Designing a nanobody against a colicin immunity domain-containing protein

The target is a colicin immunity domain-containing protein from Arthrobacter bambusae, and the sequence below may be one domain of it. Proteins of this class are known for protecting bacteria from toxins called colicins. The binder is a nanobody, a single antibody domain that reaches its target mainly through three loops, CDR1, CDR2 and CDR3. Both chains are numbered sequentially from their first residue.

Target sequence: MVEFWWSSWIGSVAPYGVLLRLFVDRRLTADEFELVFLRLYKLDPTEWPPDLFDVLDTLFGDVDAYCADDGIRGEVGGIDADQLHQSAATALSRLEKLAG

Starting nanobody: EVQLVESGGGLVEAGGSLRLSCVASGLTNKIWVMAWFRQVPGQEREFVSHIYLRDDNTYYADSVKGRFTISRDNAKNAMYLQMNELKPDDTAVYYCAASIGGYYLRVSPSDYDFWGQGTQVTVSS

A model of the two together, with the target as the first chain:
Amino acid sequence: MVEFWWSSWIGSVAPYGVLLRLFVDRRLTADEFELVFLRLYKLDPTEWPPDLFDVLDTLFGDVDAYCADDGIRGEVGGIDADQLHQSAATALSRLEKLAG
Amino acid sequence: EVQLVESGGGLVEAGGSLRLSCVASGLTNKIWVMAWFRQVPGQEREFVSHIYLRDDNTYYADSVKGRFTISRDNAKNAMYLQMNELKPDDTAVYYCAASIGGYYLRVSPSDYDFWGQGTQVTVSS
Repeated sequence: MVEFWWSSWIGSVAPYGVLLRLFVDRRLTADEFELVFLRLYKLDPTEWPPDLFDVLDTLFGDVDAYCADDGIRGEVGGIDADQLHQSAATALSRLEKLAG
Repeated sequence: EVQLVESGGGLVEAGGSLRLSCVASGLTNKIWVMAWFRQVPGQEREFVSHIYLRDDNTYYADSVKGRFTISRDNAKNAMYLQMNELKPDDTAVYYCAASIGGYYLRVSPSDYDFWGQGTQVTVSS
């Protein structure tokens, strides 16, 4: 029995780490980060352990809110690029702690 | 790879009640919102209600507010629609829908990633 559920190339957390580092280092715009992250996360079939899932799901909520409709942004708590950058930095820190 | 299966539709007299169920299976932990839509032949799907699975916030179309109640059972990956005070105008095929993501007020069919096959509700006068 293989215990390393994250050893699968589909289940690897490394792509998220790479993407986050690029965005935190300002090598990607918020729009580019949003586009790539949403597609990666939505296509990823991995069932992560609860702590790791919480990091990714929390970040996903903020990425999704970044494209909030201007007409309702204030009512639904939408976020701007600077807020998304802060969320990404937090997620990267959490991810590195869990993976280490 | 989320599958949604509706049940509970049927024929009911005006003023009556009916409870719809939707069970989700597959990779369901990424679903943020589940919704009910309805459709009369020849018309576009109409938003009925949704529930946000992270905090149980709900929203209803004005036409059903006060009469319909959406709820869910996270342990069963199930969503329900309790329909009271049914009117002939409520006659439609009711669809369960779900989305990965779903930041607030998702009322367009295009906002939803997964759909069930539908269940017929018929309200006789």

The site combines helices with the loops beside them. The helices supply Tyr41, Lys42, Phe53, Asp57, Phe60, Gly61, Asp64, Ala65 and Val76. The loops supply Asp44, Pro45, Thr46, Glu47, Trp48, Tyr66, Cys67, Gly77 and Gly78. Notice the chemistry: several acids, one lysine, exposed aromatic rings, and small residues around Ala65 and the glycines.

Structures and outcomes alike are computed here; nobody has measured binding. Each candidate is compared with the reference, meaning the best design so far, and replaces it only if it is predicted to bind better. The first reference is the starting nanobody, for which the model offers no trustworthy placement on the target.

(1) The first candidate carries R54Y + D113E, one swap in CDR2 and one in CDR3. It is a poorer predicted binder than the reference, which stays as it is. R54Y exchanges a positive charge for a neutral aromatic ring, while D113E keeps the negative charge on a longer side chain. Neither the old residues nor the new ones can be placed reliably against the target, so the contacts cannot explain the loss or divide it between the swaps.

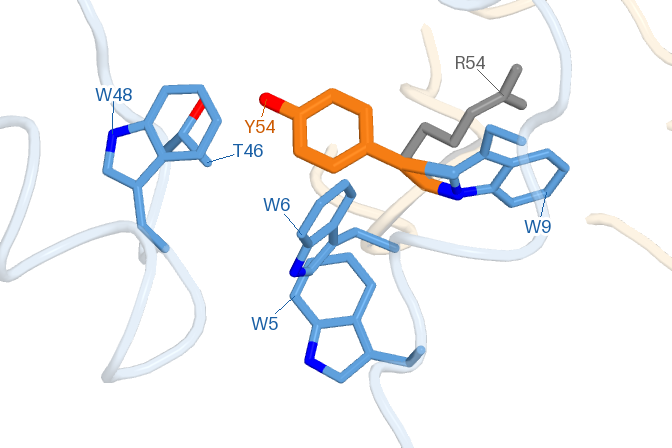
Close-up of R54Y, with the old binder laid onto the new pose and target residues Trp5, Trp6, Trp9, Thr46 and Trp48 drawn; the old side chain is gray, the new one orange and the target's residues blue. Each close-up shows one of several predicted models, with close polar atoms joined by dashes; the description keeps to bonds found in a majority of the models.

(2) The next candidate carries K30R + I100F, in CDR1 and CDR3. It outperforms the reference in silico, so both swaps are carried forward. Lys30 and Ile100 had no dependable position. Now the Arg30 side chain hydrogen-bonds to the backbone of target Tyr41, Asp44 and Thr46 and lies against Tyr41 and Trp48, while Phe100 stacks its bulk on Phe60. Arginine can form several hydrogen bonds at once, which probably suits this loop, but the two swaps arrive together and the credit cannot be split.

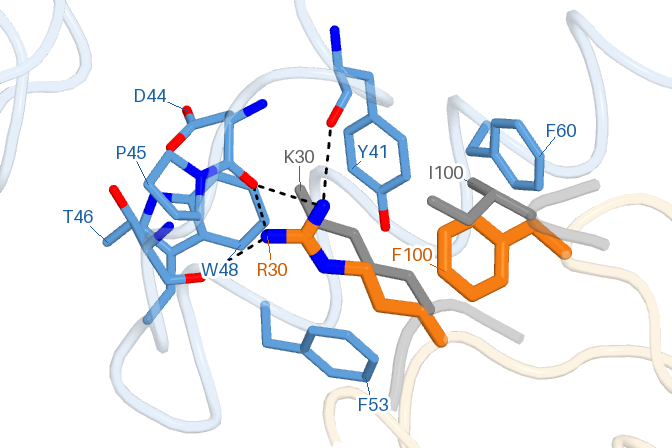
Close-up of K30R and I100F, with target residues Tyr41, Asp44, Pro45, Thr46, Trp48, Phe53 and Phe60 drawn.

(3) This candidate carries F100P + Y104F, both in CDR3. It is predicted to impair binding badly, and the reference is kept. In the reference, Phe100 packs against target Phe60, and the Tyr104 side chain hydrogen-bonds to the backbone of Ala65 while touching Ala65, Val76 and Gly78. In the candidate neither position has a reliable placement. F100P removes an aromatic ring and Y104F removes a hydroxyl group; either loss may matter, and the pair does not say which.

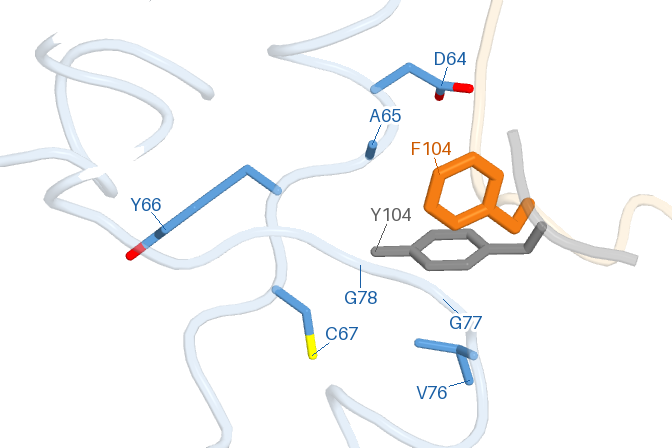
Close-up of Y104F, with target residues Asp64, Ala65, Tyr66, Cys67, Val76, Gly77 and Gly78 drawn.

(4) Here a single swap, G101D, is made in CDR3. A large predicted loss follows, and Gly101 stays. This glycine only grazes target Phe60 and Asp64, so few contacts of its own are at stake, yet the candidate no longer has a trustworthy pose. A likely reason is size: glycine has no side chain, and the spot may have little room for one.

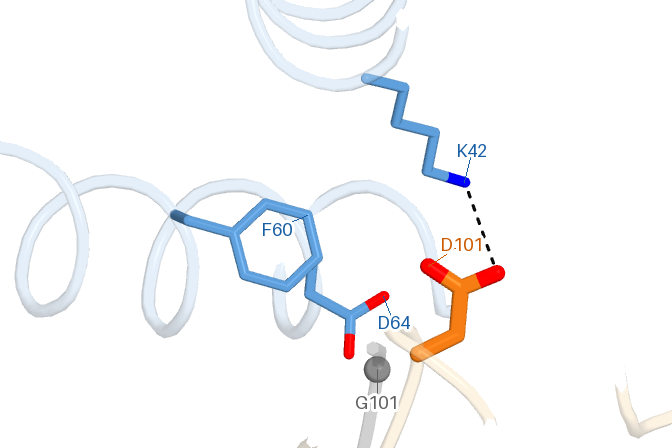
Close-up of G101D, with target residues Lys42, Phe60 and Asp64 drawn.

(5) The candidate carries R30Y + Y104F, in CDR1 and CDR3. It underperforms the reference in silico by a wide margin and is dropped. Arg30 gives up its hydrogen bonds to the backbone of Tyr41, Asp44 and Thr46 and its packing on Tyr41 and Trp48; Tyr104 gives up its bond to the backbone of Ala65 and its neighbors there. Neither replacement is placed with confidence. Tyrosine lacks arginine's charge and has fewer polar groups, which may count at position 30, but Y104F could also be responsible.

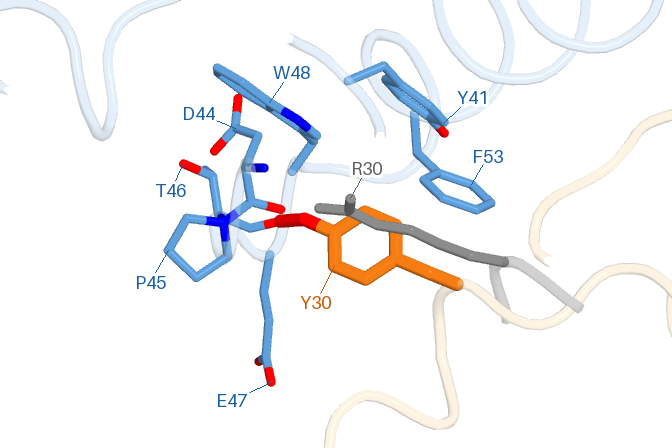
Close-up of R30Y, with target residues Tyr41, Asp44, Pro45, Thr46, Glu47, Trp48 and Phe53 drawn.

(6) Now come N29K + R54W, in CDR1 and CDR2. Together they are expected to hurt binding severely, so the reference is unchanged. In it, Asn29 rests on target Phe53 and Arg54 forms a salt bridge with Asp57. Lys29 and Trp54 have no reliable position. Tryptophan offers a large surface but no positive charge to pair with Asp57, a plausible part of the loss; the share due to N29K is unknown.

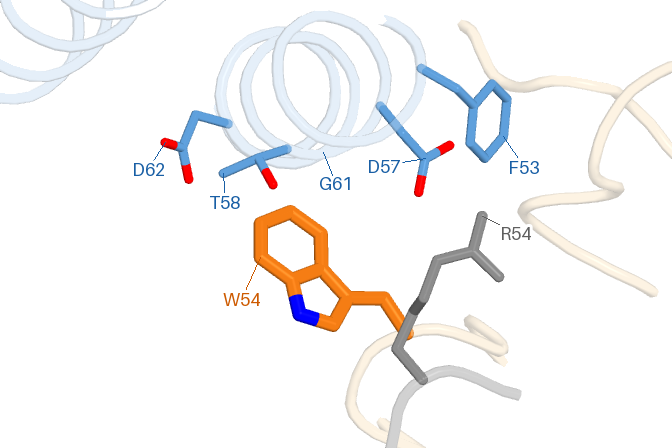
Close-up of R54W, with target residues Phe53, Asp57, Thr58, Gly61 and Asp62 drawn.

(7) The swaps are G101D + Y103N, close together in CDR3. The result is a predicted loss, and neither is kept. Tyr103 does much in the reference: its backbone hydrogen-bonds to target Asp64, its side chain bonds to the backbone of Gly77, and its ring packs on Ala65 and Gly77. Asn103 has no dependable contacts. Asparagine is smaller and has no ring, which may weaken this packing, but G101D lost when tried alone, so the drop cannot be pinned on position 103.

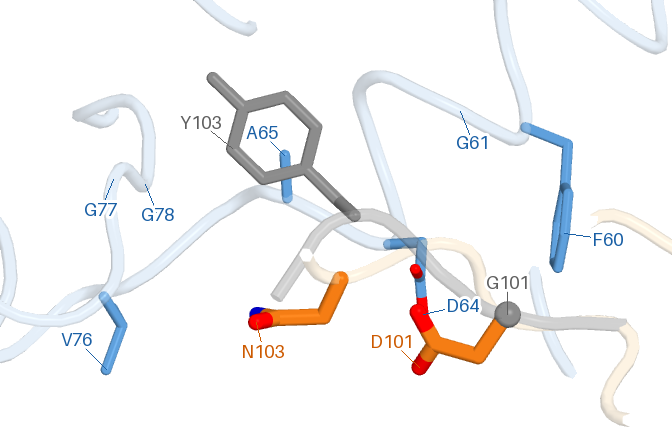
Close-up of Y103N and G101D, with the variant laid onto the earlier design's pose and target residues Phe60, Gly61, Asp64, Ala65, Val76, Gly77 and Gly78 drawn.

(8) A single CDR1 swap, W32R, is next. This candidate is a far better predicted binder, and Arg32 joins the reference. Trp32 already hydrogen-bonds to Asp57 and packs on Asp57, Phe60 and Gly61. Arg32 keeps the packing on Phe60, forms a salt bridge with Asp57 and bonds to that residue's backbone. Opposite charges probably suit this acidic spot better than a neutral ring. Elsewhere, Tyr103 gains packing on Asp64, while Tyr104 loses its hydrogen bond and packing at Ala65.

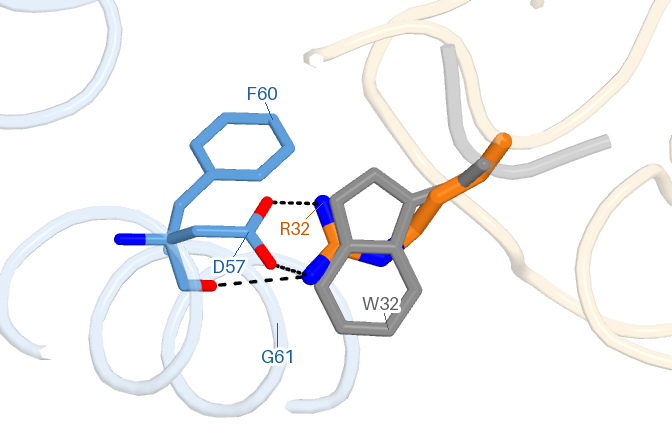
Close-up of W32R, with target residues Asp57, Phe60 and Gly61 drawn.

(9) The candidate carries L27R + N29V, both in CDR1. It is predicted to bind far worse than the reference, which stands. Leu27 sits against target Pro45 and Asn29 against Phe53; neither Arg27 nor Val29 can be placed with confidence. L27R puts a charge where a greasy side chain met a proline, a plausible cost, though N29V may contribute as well.

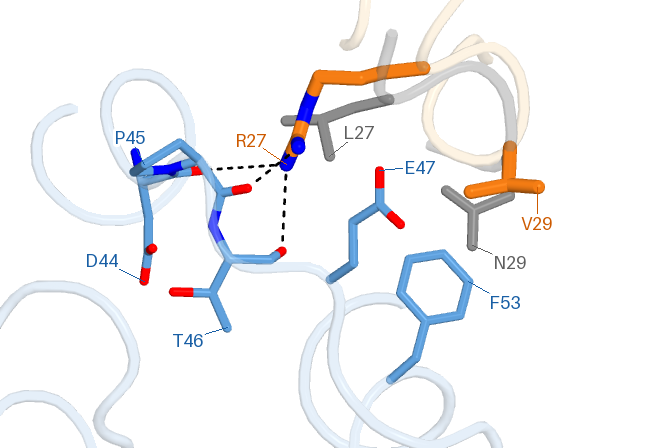
Close-up of L27R and N29V, with target residues Asp44, Pro45, Thr46, Glu47 and Phe53 drawn.

(10) Next are G102D + Y104W, in CDR3. The pair is predicted to improve binding, and both swaps enter the reference. Tyr104 had been left with only a light touch on Val76. Trp104 packs on Ala65, Cys67, Val76, Gly77 and Gly78, and its side chain hydrogen-bonds to the backbone of Asp64. At position 102 the backbone hydrogen bond to Asp64 survives, but Asp102 brings a like charge close to that acid. The larger aromatic surface of Trp104 is the likelier source of the gain, although the swaps are not tested apart.

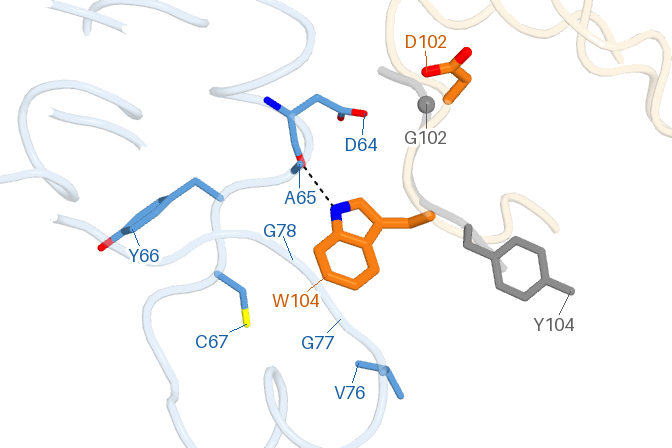
Close-up of Y104W and G102D, with target residues Asp64, Ala65, Tyr66, Cys67, Val76, Gly77 and Gly78 drawn.

(11) One CDR2 swap, Y52N, makes this candidate. No real change in binding is predicted, and Tyr52 stays. Neither the tyrosine nor the asparagine keeps a lasting contact with the target, which fits the flat result.

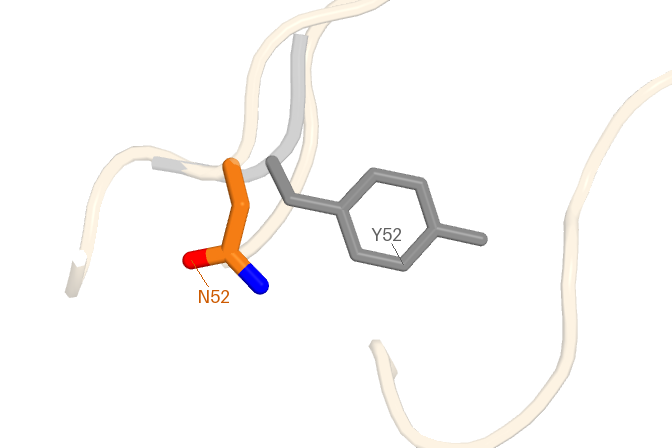
Close-up of Y52N, where no target residue is close enough to be drawn.

(12) R54Y + W104N pairs a CDR2 swap with a CDR3 swap. The candidate is a poorer predicted binder, so the reference holds. Tyr54 has no lasting contact in place of the Arg54 salt bridge with Asp57. Asn104 likewise loses the packing of Trp104 on Ala65, Cys67, Val76 and the two glycines, along with its bond to the backbone of Asp64. One swap removes charge and the other aromatic bulk; the loss may come from either or both.

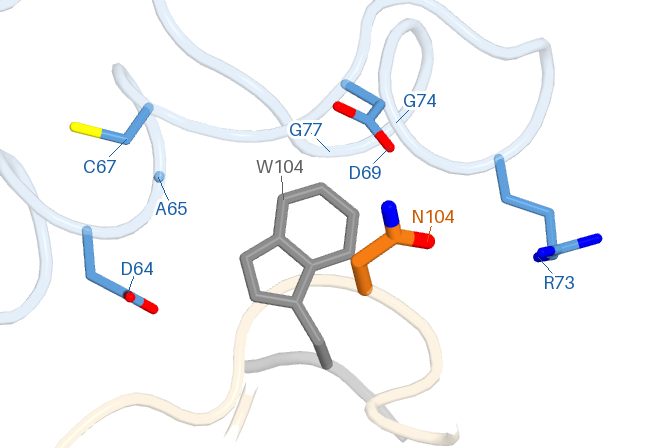
Close-up of W104N, with target residues Asp64, Ala65, Cys67, Asp69, Arg73, Gly74 and Gly77 drawn.

(13) Position 101 returns with a single swap, G101R. Binding is expected to suffer greatly, and the glycine remains. Arg101 has no trustworthy placement, even though its charge is opposite to that of nearby Asp64. Since an acid and a base both fail here, the added size of a side chain is a better guess at the cause than its charge.

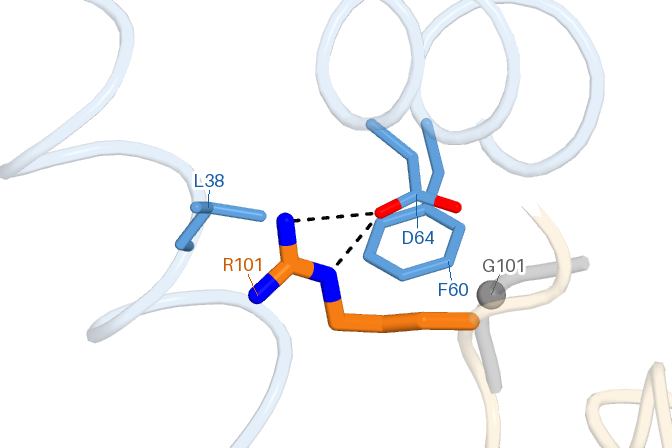
Close-up of G101R, with target residues Leu38, Phe60 and Asp64 drawn.

(14) D113T, alone in CDR3, is the next swap. It brings a large predicted loss and is not adopted. Asp113 packs on target Lys42 and forms a salt bridge with it; Thr113 hardly reaches that lysine and has no charge to offer it. The missing charge pair is a likely cause. Other contacts shift too: Trp104 loses its packing on Ala65, Gly77 and Gly78, while Arg32 gains packing on Phe60 and Tyr103 on Val76.

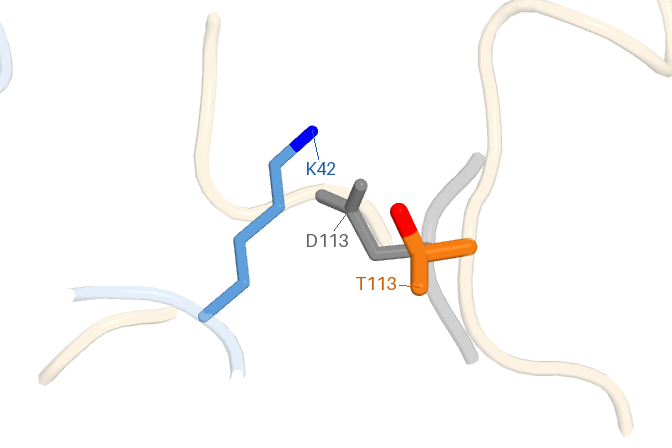
Close-up of D113T, with target residue Lys42 drawn.

(15) L27V + N29Y changes two CDR1 positions. In silico the candidate falls far below the reference, and both swaps are dropped. The contacts do not explain this. Val27 still packs on Pro45, and Tyr29 still packs on Phe53 while adding Glu47 and side-chain hydrogen bonds to the backbone of Thr46 and Trp48. Even Glu1 gains a backbone-to-backbone bond with Lys42. More contacts need not mean better predicted binding.

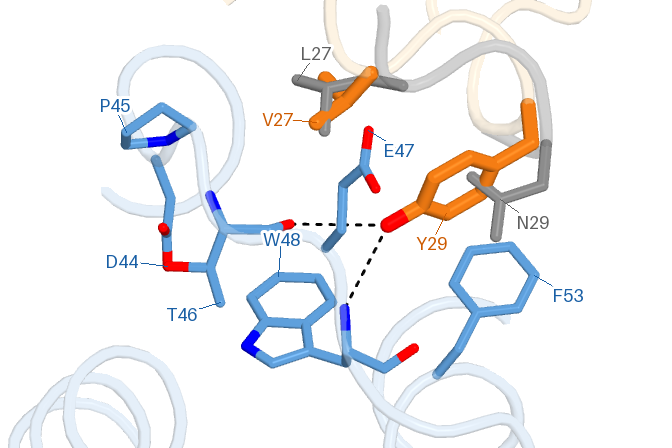
Close-up of L27V and N29Y, with target residues Asp44, Pro45, Thr46, Glu47, Trp48 and Phe53 drawn.

(16) D113Y tests the same CDR3 position with an aromatic residue. It is a much poorer predicted binder, so Asp113 stays. Tyr113 still packs on Lys42 but the salt bridge is gone, and Phe100 loses its own packing on Lys42. As with threonine, the absence of a negative charge is the simplest explanation.

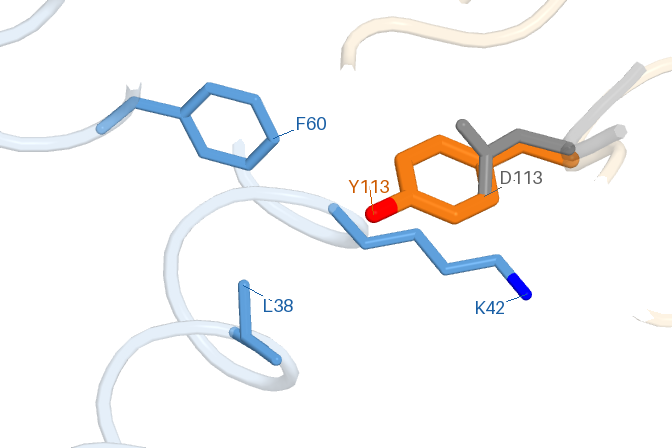
Close-up of D113Y, with target residues Leu38, Lys42 and Phe60 drawn.

(17) R30L changes CDR1 alone. Predicted binding drops sharply, and Arg30 is retained. Its side-chain hydrogen bonds to the backbone of Tyr41, Asp44 and Thr46 and its packing on Tyr41 and Trp48 have no reliable replacement. Leucine is greasy and cannot form such hydrogen bonds, which probably accounts for much of the loss.

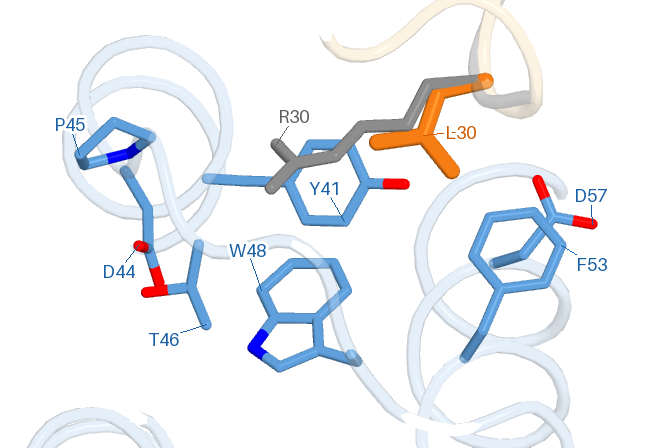
Close-up of R30L, with the variant laid onto the earlier design's pose and target residues Tyr41, Asp44, Pro45, Thr46, Trp48, Phe53 and Asp57 drawn.

(18) R54F + Y103N joins CDR2 to CDR3. The pair is predicted to weaken binding greatly, and the reference is kept. Phe54 makes no lasting contact, so the salt bridge with Asp57 is lost. Asn103 keeps the backbone bond to Asp64, adds a side-chain bond to it and still packs on Asp64 and Ala65, but it loses Gly77 and Gly78, including the bond to the backbone of Gly78. Trp104 also loses Gly77. Lost charge and lost ring surface are both plausible causes.

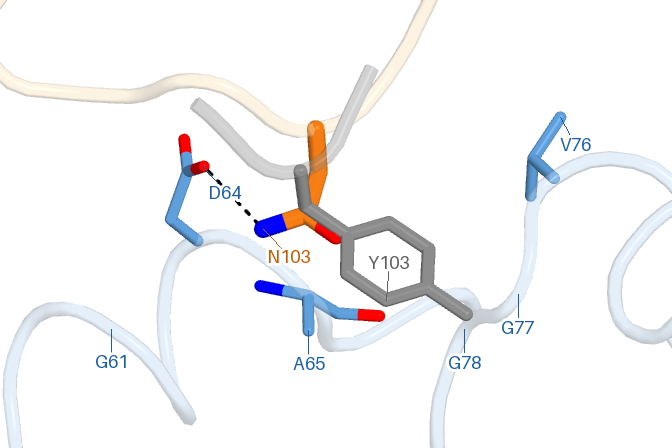
Close-up of Y103N, with target residues Gly61, Asp64, Ala65, Val76, Gly77 and Gly78 drawn.

The best design overall is the reference set by candidate 10, carrying K30R, I100F, W32R, G102D and Y104W. It is predicted to bind far better than the starting nanobody, and its modelled interface is confident.

Final nanobody: EVQLVESGGGLVEAGGSLRLSCVASGLTNRIRVMAWFRQVPGQEREFVSHIYLRDDNTYYADSVKGRFTISRDNAKNAMYLQMNELKPDDTAVYYCAASFGDYWLRVSPSDYDFWGQGTQVTVSS

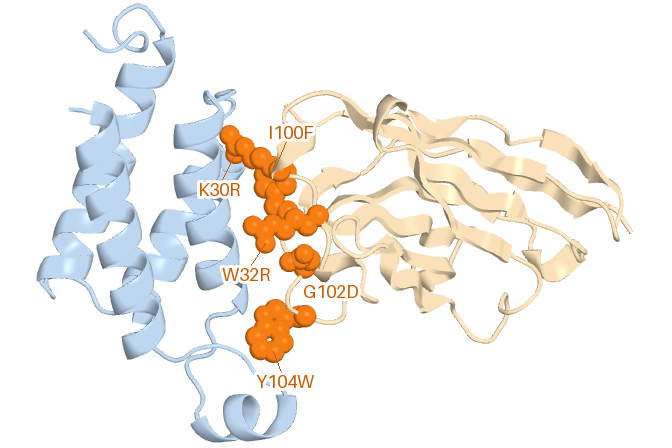
The whole final complex, with the target pale blue, the binder pale orange and the side chains that differ from the start shown as orange spheres.

What does this target want from a binder? The predictions favor positive charge facing Asp57. Arg32 has the clearest support, from a swap made alone; Arg54 also pairs with Asp57, and every neutral aromatic tried there loses, though always beside another swap. Arg30 is favored for its reach to the backbone of Tyr41, Asp44 and Thr46, since leucine alone fails. At Lys42 the need reverses: Asp113 is favored, and both neutral replacements lose.

Aromatic side chains appear to suit the rest of CDR3: Phe100 on Tyr41, Lys42 and Phe60, Tyr103 and Trp104 around Ala65, Gly77 and Gly78. That evidence comes from paired swaps, so hold it more loosely. Keep Gly101 free of a side chain. Leu27 and Asn29 are best left alone, although their losses also come in pairs and are not fully explained. Asp102 is tolerated rather than recommended, given its like charge near Asp64, while Arg106 forms a salt bridge with that acid but is never varied. Position 52 looks free to change, at least to asparagine. Above all, avoid losing a charge partner for the sake of extra surface.